Point mutations in a minibinder against ribonuclease P protein

The target is the protein component of ribonuclease P from Rhodobacterales, part of the enzyme that trims the 5′ ends of precursor tRNAs.

Target sequence: MENLSSEGRNSKHALETLSKRVDFIAASKAEKFIGKSIIVQARPNSLETIRVGYTASKKVGNAVMRNRAKRRMRAAAAETVAQYGTSSTDYVLIGRAESTCNTKFKDLKFELIHAFKKLSVRQK

The binder is a 92-residue helical miniprotein with this starting sequence: SELEEIERAEEKLSELLDKYPGSLFAVAYYDSKAQDEETVKRLMKEKGLTADEVMEELMEKYYKEMSPEDQEVYDAVEEYMELLDEYDKKHQ

Here is the predicted structure of the unmutated complex.
């Protein structure tokens, strides 16, 4: 995941470390949220940080729309992940290029907050 | 019905994500590689293709490199998203 946000970064070293620990990570419980505008999956990491990866579906839109959707998800995560995300967690966010690009930003944030809250409940 | 089809695709995706908990991260990794700006610009120039054509070729290549389980998750994500987009077009 080369496009992790400012709240966390996935470097070449971090990726290689995760690969060497595949068996331990494979035994870890991964949690998911499947929404209408965004899919979020979470997994524990061995860091003291939150890392977020972003992508958008390829079947809708074009490169301009896909990049805009990713920027909008990154902005929404930047406003929400510190408060609603779980520390020591990797997240991957997958959006719909057209829907994520065009939905109201507040609605995108609310869906993301909802996803983070649902994912964090499993920790307790 | 259209809603029933969407519900079945969501259920299938949910089951696959439980069964293969690392696959969505792998799919996102390959998708990110297919959209790497430096790589796309280089290949556009080398092959005389548009950015979208390059990204499509890269994703086709990476799909073949995915494990069967990663391919299965990738297909389920795309199917679910496509059904939602089709529904929204018809009922917007």
């Amino acid at each position: 995941m080369e496009n992790l946000s400012s709240e966390g970064r996935n470097s070449k070293h971090a990726l290689e470390t995760l690969s060497k620990r595949v068996d331990f990570i494979a035994a870890s419980k991964a949690e998911k949220f499947i929404g209408k505008s965004i899919i979020v999956q979470a997994r524990p990491n061995s860091l003291e940080t939150i890392r977020v990866g972003y992508t958008a579906s390829k079947k809708v839109g074009n490169a301009v729309m896909r990049n805009r959707a990713k920027r909008r998800m990154r902005a929404a995560a930047a406003e929400t992940v510190a408060q609603y995300g779980t520390s020591s967690t990797d997240y991957v966010l997958i959006g719909r290029a057209e829907s994520t690009c065009n939905t109201k930003f507040k609605d995108l944030k609310f869906e993301l907050i909802h996803a983070f809250k649902k994912l964090s409940v499993r920790q307790k | 019905s259209e809603l029933e089809e969407i519900e079945r695709a969501e259920e299938k995706l949910s089951e696959l994500l439980d069964k293969y908990p690392g696959s969505l991260f792998a799919v996102a990794y390959y998708d990110s590689k297919a959209q790497d700006e430096e790589t796309v610009k280089r290949l556009m120039k080398e092959k005389g293709l548009t950015a979208d054509e390059v990204m499509e070729e890269l994703m086709e290549k990476y799909y073949k490199e995915m494990s069967p389980e990663d391919q299965e998750v990738y297909d389920a994500v795309e199917e679910y998203m496509e059904l939602l987009d089709e529904y929204d077009k018809k009922h917007q």

The site centers on target strands that carry the hydrophobic residues I34, I39, V92 and I94, alongside the polar Q41 and T55. Around them lie basic side chains, including K32 on a strand, K36, K58, K59 and R96 in loops, and R66 and K70 in a helix. The binder meets this surface with helices 1, 2, 4 and 5.

All structures and binding effects here are computed, not measured, and may be mistaken. Each mutant is made from the running best, initially the starting design, and compared with it.

1. L to D at position 13 replaces a helix 1 leucine that rests against target I34. The mutant is predicted to bind far more weakly, and no reliable complex emerges. The likely cost is placing a short, charged side chain against a hydrophobic one, where it is poorly solvated.

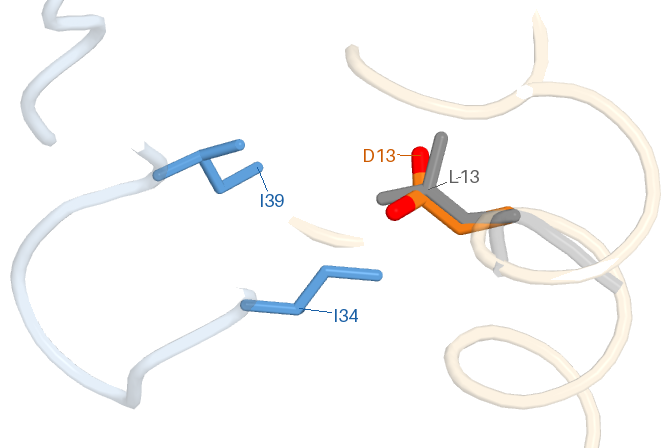
L to D at position 13, overlaid on the earlier design's pose near target I34 and I39, with the old side chain gray, the new one orange and target residues blue. Only one of the repeated predictions is pictured each time, with dashes for its possible hydrogen bonds; the text goes by what most predictions agree on, which may be fewer bonds.

2. L to F at position 84 alters a helix 5 residue that touches target K36 and R96 and makes a backbone hydrogen bond to R96. Predicted binding is reduced. Phenylalanine keeps these contacts, but the salt bridge from binder E82 to target K59 disappears. The larger ring may shift the helix.

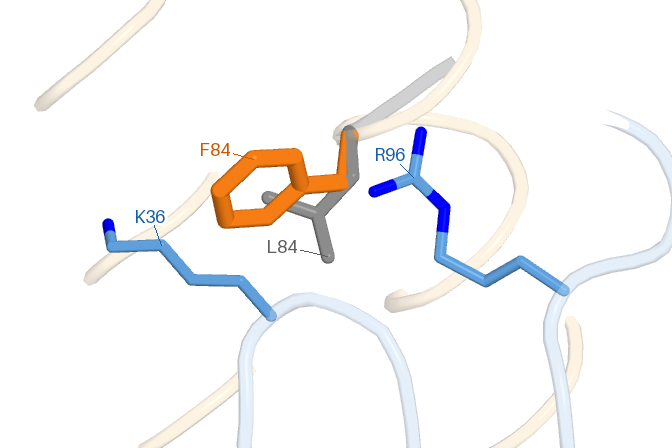
L to F at position 84, beside target K36 and R96.

3. D to W at position 85, also in helix 5, replaces an aspartate that lies against target V60 and R96 and forms a salt bridge with the arginine. The calculation disfavors it. Tryptophan retains only V60, while binder L17 loses target I34 and binder L84 loses target K36. Added bulk apparently cannot make up for a polar link to R96.

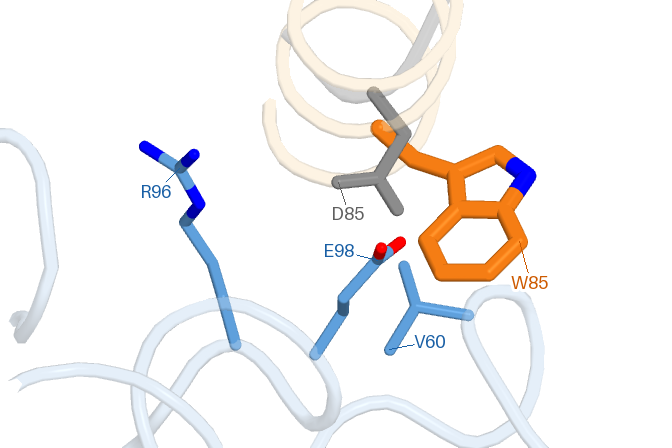
D to W at position 85, with target V60, R96 and E98.

4. Y to E at position 80 removes a helix 5 ring that covers target I34 and hydrogen-bonds to the backbone of G35. Predicted binding is greatly reduced, and the binder's placement becomes uncertain. Glutamate probably fails to supply the tyrosine's combination of a broad nonpolar face and a hydrogen-bond donor.

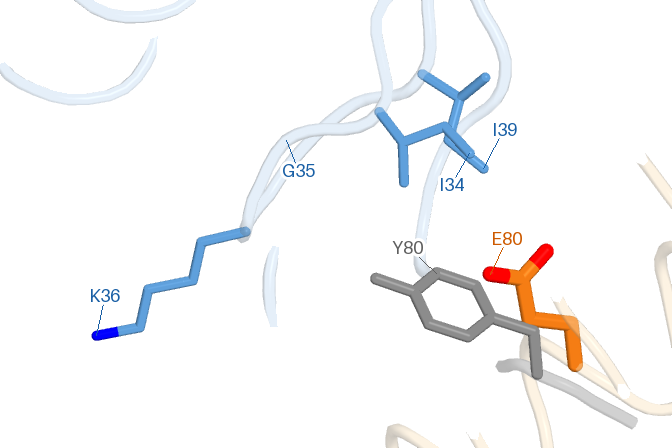
Y to E at position 80, near target I34, G35, K36 and I39.

5. F to V at position 25 changes a helix 2 residue that spreads across target Q41, A42, R43, D90 and V92. This mutant is strongly disfavored by the calculation. There is no dependable structure to inspect, but valine is presumably too small to span the neighboring strands as the ring does.

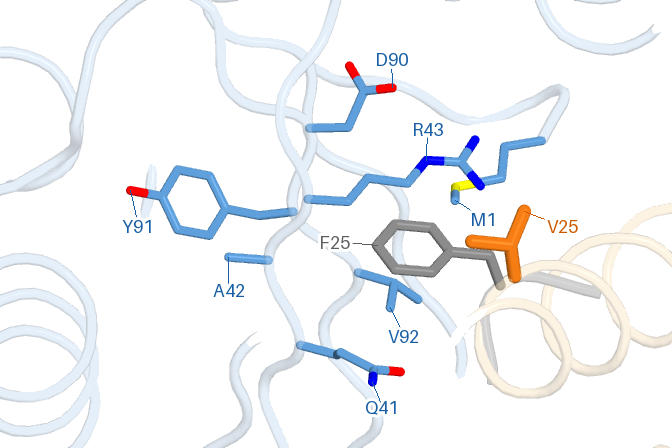
F to V at position 25, overlaid on the earlier design's pose, with target residues including Q41, R43, D90 and V92.

6. E to D at position 10 shortens a helix 1 side chain that contacts target I34. The mutant is predicted to bind much more weakly, with no well-defined binding mode. Since the charge is the same, the cause may be lost reach toward I34, or aspartate's poorer fit in a helix.

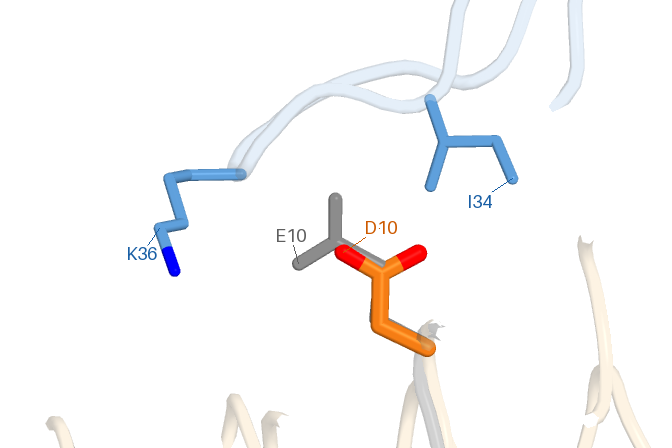
E to D at position 10, placed on the earlier design's pose by target I34 and K36.

7. F to N at position 25 puts a small amide in place of the ring lying over target Q41, A42, R43, D90 and V92. Predicted binding falls sharply, and the complex cannot be modelled with confidence. Although several of these neighbors are polar, the patch seems to need broad packing more than a hydrogen-bonding group.

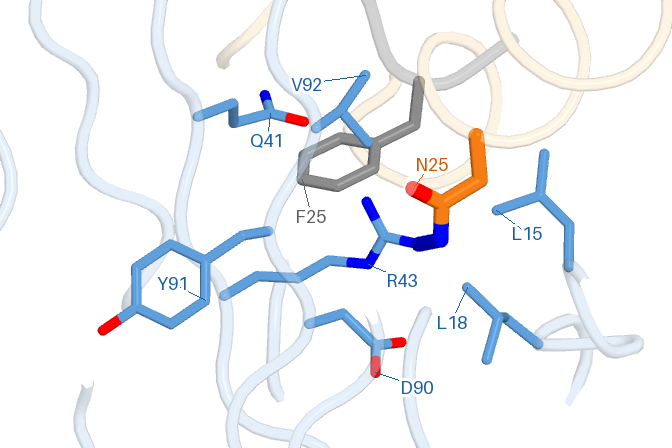
F to N at position 25, with target residues including Q41, R43, D90, Y91 and V92.

8. D to V at position 85 exchanges the aspartate that touches target V60 and pairs with R96 for a small hydrophobic residue. The mutant is predicted to bind more weakly. Valine reaches V60 alone. Binder Y80 also loses its hydrogen bond to target G35, and binder L84 its contact with target K36. As with tryptophan, letting go of R96 is a plausible cause.

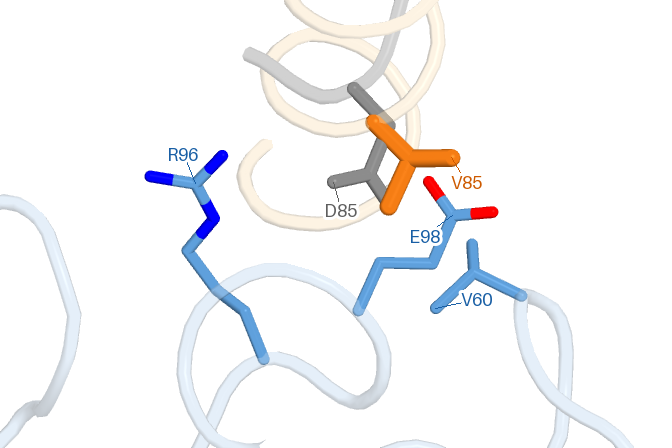
D to V at position 85, alongside target V60, R96 and E98.

9. E to Y at position 78 changes a helix 5 residue that leans on target K59. Predicted binding is essentially unchanged, and the starting design remains the running best. Tyrosine also leans on K59, while binder M81 loses contact with target S57. The ring seems to offer the lysine no more than glutamate does.

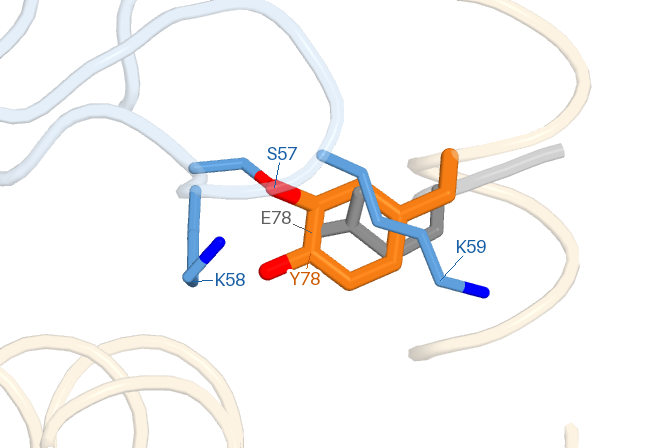
E to Y at position 78, next to target S57, K58 and K59.

10. D to S at position 85 substitutes a hydroxyl for the carboxylate of the residue that contacts target V60 and forms a salt bridge with R96. Predicted binding is improved, and this mutant becomes the running best. Serine keeps V60 and hydrogen-bonds to R96, and binder Q35 gains a hydrogen bond to target T55. Set beside tryptophan and valine, this suggests that the position suits a small polar partner for R96, which need not be charged.

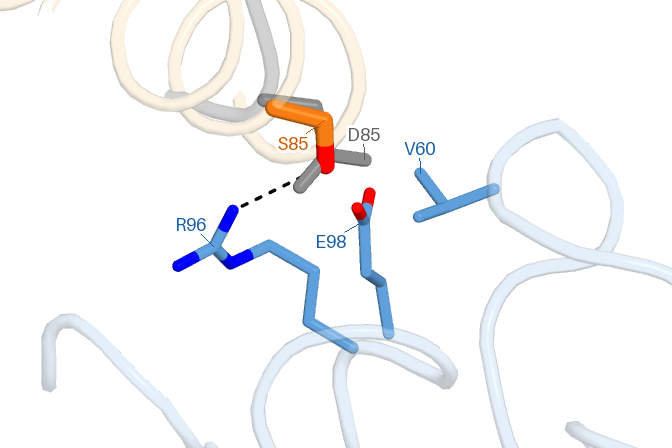
D to S at position 85, with target V60, R96 and E98.

11. D to E at position 18 lengthens the helix 1 acid that forms a salt bridge with target K32. The mutant is disfavored by the calculation. The bridge survives, and binder Y80 and L84 gain interactions with target I39 and R96 respectively, but binder L17 comes away from target I34. That loss may matter, though such mixed changes give no clear explanation.

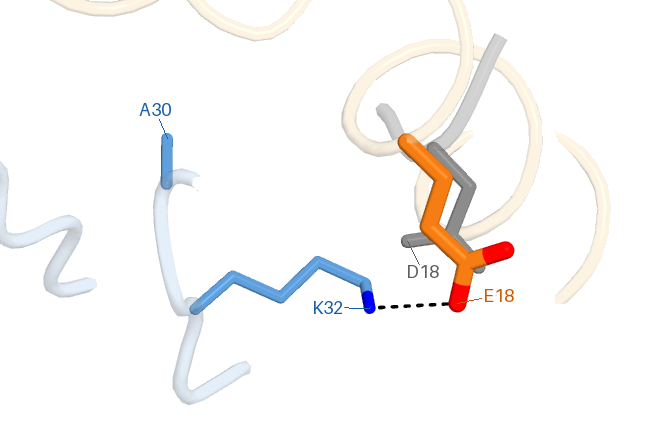
D to E at position 18, near target A30 and K32.

12. M to Q at position 81 places an amide where a helix 5 methionine touches target I39, S57, I94 and R96. Predicted binding stays about level, and the mutation is not carried forward. Glutamine keeps I39 and R96 and hydrogen-bonds to S57, but leaves I94. Binder E78 loses target S57, and binder Y80 its bond to target G35. The new hydrogen bond may roughly offset these losses.

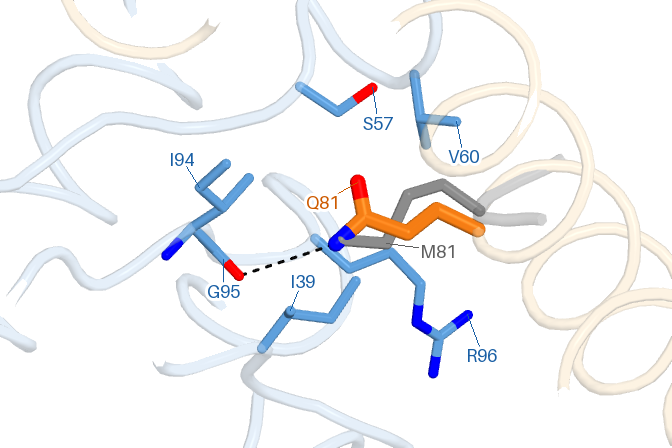
M to Q at position 81, among target residues including I39, S57, I94 and R96.

13. V to W at position 77 enlarges a helix 5 residue that only grazes target I39 and I94. The mutant is predicted to bind far more weakly and has no trustworthy placement on the target. Light contact need not mean spare room, and the indole probably crowds the interface or the binder's own helices.

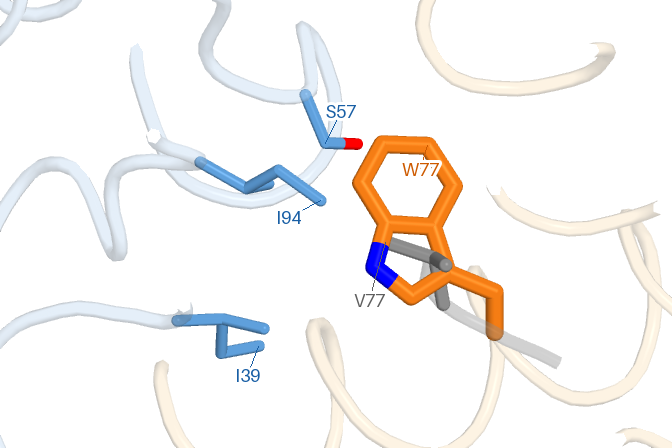
V to W at position 77, with target I39, S57 and I94.

14. F to I at position 25 gives an aliphatic replacement for the ring that, in the running best, covers target Q41, A42, R43, D90, Y91 and V92. The calculation strongly disfavors it and yields no convincing complex. With valine and asparagine faring similarly, hydrophobicity alone appears insufficient, and the ring's size and flat shape are the likely requirement.

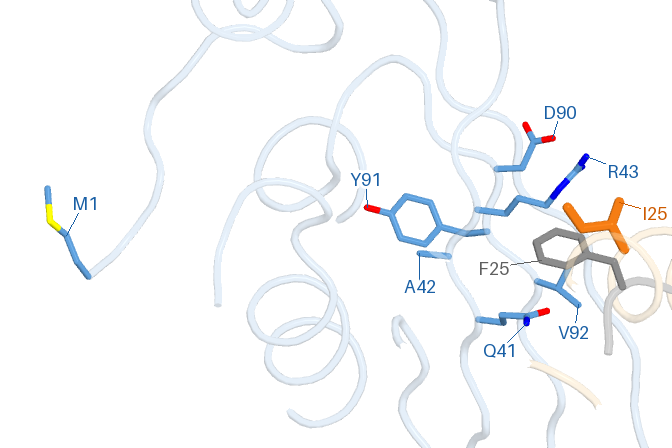
F to I at position 25, beside target residues including Q41, A42, R43 and V92.

15. L to I at position 24 moves the branch point of a helix 2 side chain seated on target Q41, V92 and I94. Predicted binding is reduced. Isoleucine keeps Q41 and I94 but misses V92. Binder Y29 now reaches target R21 and F24, and binder Y80 reaches target I39. However, binder L13 loses target I34, and the hydrogen bonds from binder Q35 and Y80 to target T55 and G35 break. Branching nearer the backbone may seat the whole binder differently.

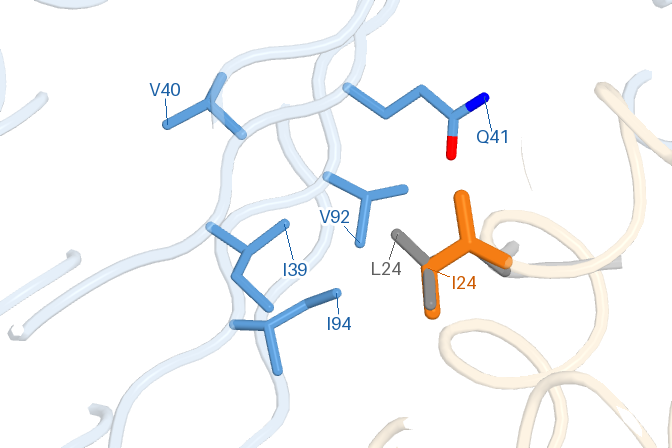
L to I at position 24, with target I39, V40, Q41, V92 and I94.

16. E to Y at position 10 puts an aromatic ring where glutamate lies against target I34. The mutant is predicted to bind more tightly and becomes the running best, with S85 retained. Tyrosine also sits on I34. Binder M81 gains target G95, while binder P21 loses its backbone hydrogen bond to target Q41. A ring probably covers the isoleucine better than an acid can, which fits the result for the shorter aspartate.

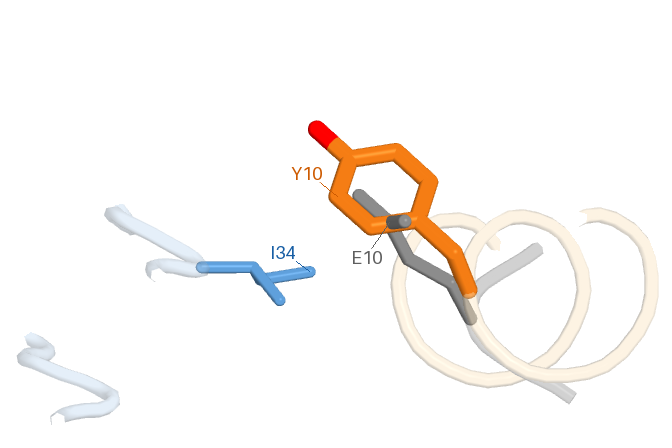
E to Y at position 10, next to target I34.

17. D to L at position 31 replaces a helix 2 aspartate that touches and hydrogen-bonds to target T55. Predicted binding is greatly improved, and L31 joins Y10 and S85 in the running best. Leucine keeps contact with T55 and extends to S57 and I94. Binder S32 gains a backbone hydrogen bond to T55, binder M55 shifts from target A63 to K58 and R66, and binder M81 leaves S57. Leucine likely extends the hydrophobic center of the interface while avoiding the cost of burying a charge.

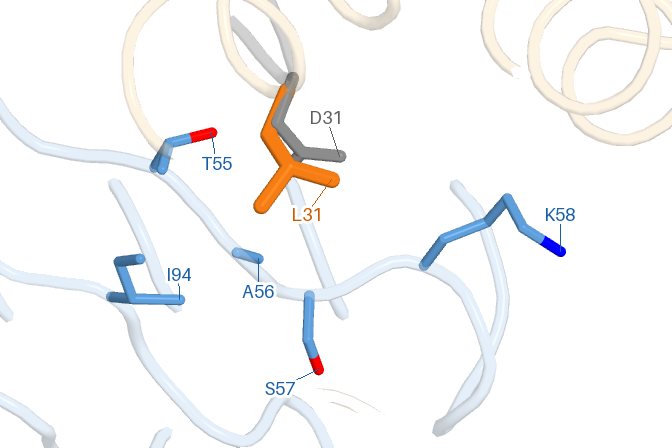
D to L at position 31, among target T55, A56, S57, K58 and I94.

18. A to F at position 28 adds a ring to the helix 2 alanine that faces target V92 and I94. Predicted binding drops steeply, no credible complex is found, and the mutation is not kept. The helix probably lies so close to the strands here that a ring would force them apart.

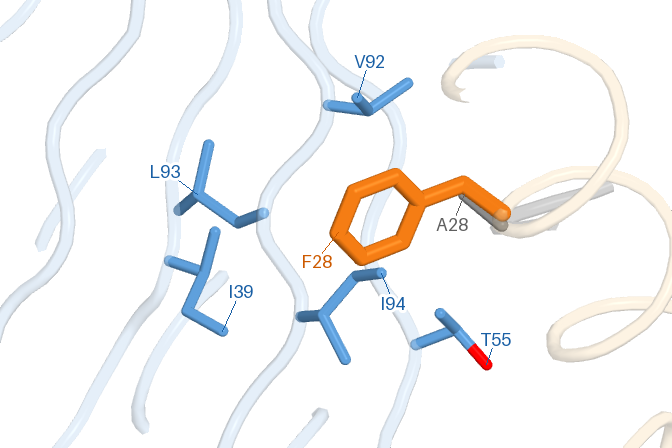
A to F at position 28, overlaid on the earlier design's pose near target I39, T55, V92, L93 and I94.

The best design overall is mutant 17, which carries E to Y at position 10, D to L at position 31 and D to S at position 85. It is predicted to bind far more tightly than the starting design, and its interface is modelled with confidence.

Final sequence: SELEEIERAYEKLSELLDKYPGSLFAVAYYLSKAQDEETVKRLMKEKGLTADEVMEELMEKYYKEMSPEDQEVYDAVEEYMELLSEYDKKHQ

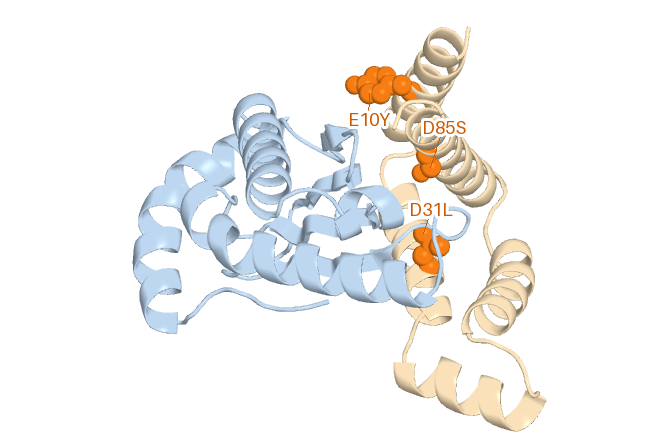
The whole final complex, with the target pale blue, the binder pale orange and the side chains that differ from the start as orange spheres.

The predictions favor a binder that covers the target's hydrophobic strands with closely fitted side chains. On helix 2, that means leucine at 24 over target V92 and I94, phenylalanine at 25 across the patch around Q41 and V92, and leucine at 31 against T55, S57 and I94. Target I34 is best covered by aromatic or leucine side chains, here binder Y10, L13 and Y80, with Y80 also bonding to the backbone of target G35.

At the basic rim, the predictions favor short polar partners: aspartate at 18 for target K32, and serine at 85 for target R96, with leucine preferred to phenylalanine at 84. Positions 78 and 81 tolerate tyrosine and glutamine respectively, without predicted gain. Binder D52, E56 and D88 form modelled salt bridges with target R66, K58 and R96, though no mutant tests their worth.

The changes to avoid, by these calculations, are acids in place of L13 or Y80, aspartate at 10 or 31, smaller nonaromatic residues at 25, isoleucine at 24, hydrophobic residues at 85 that give up target R96, and large rings at 28 and 77, where compact alanine and valine appear to fit the available space.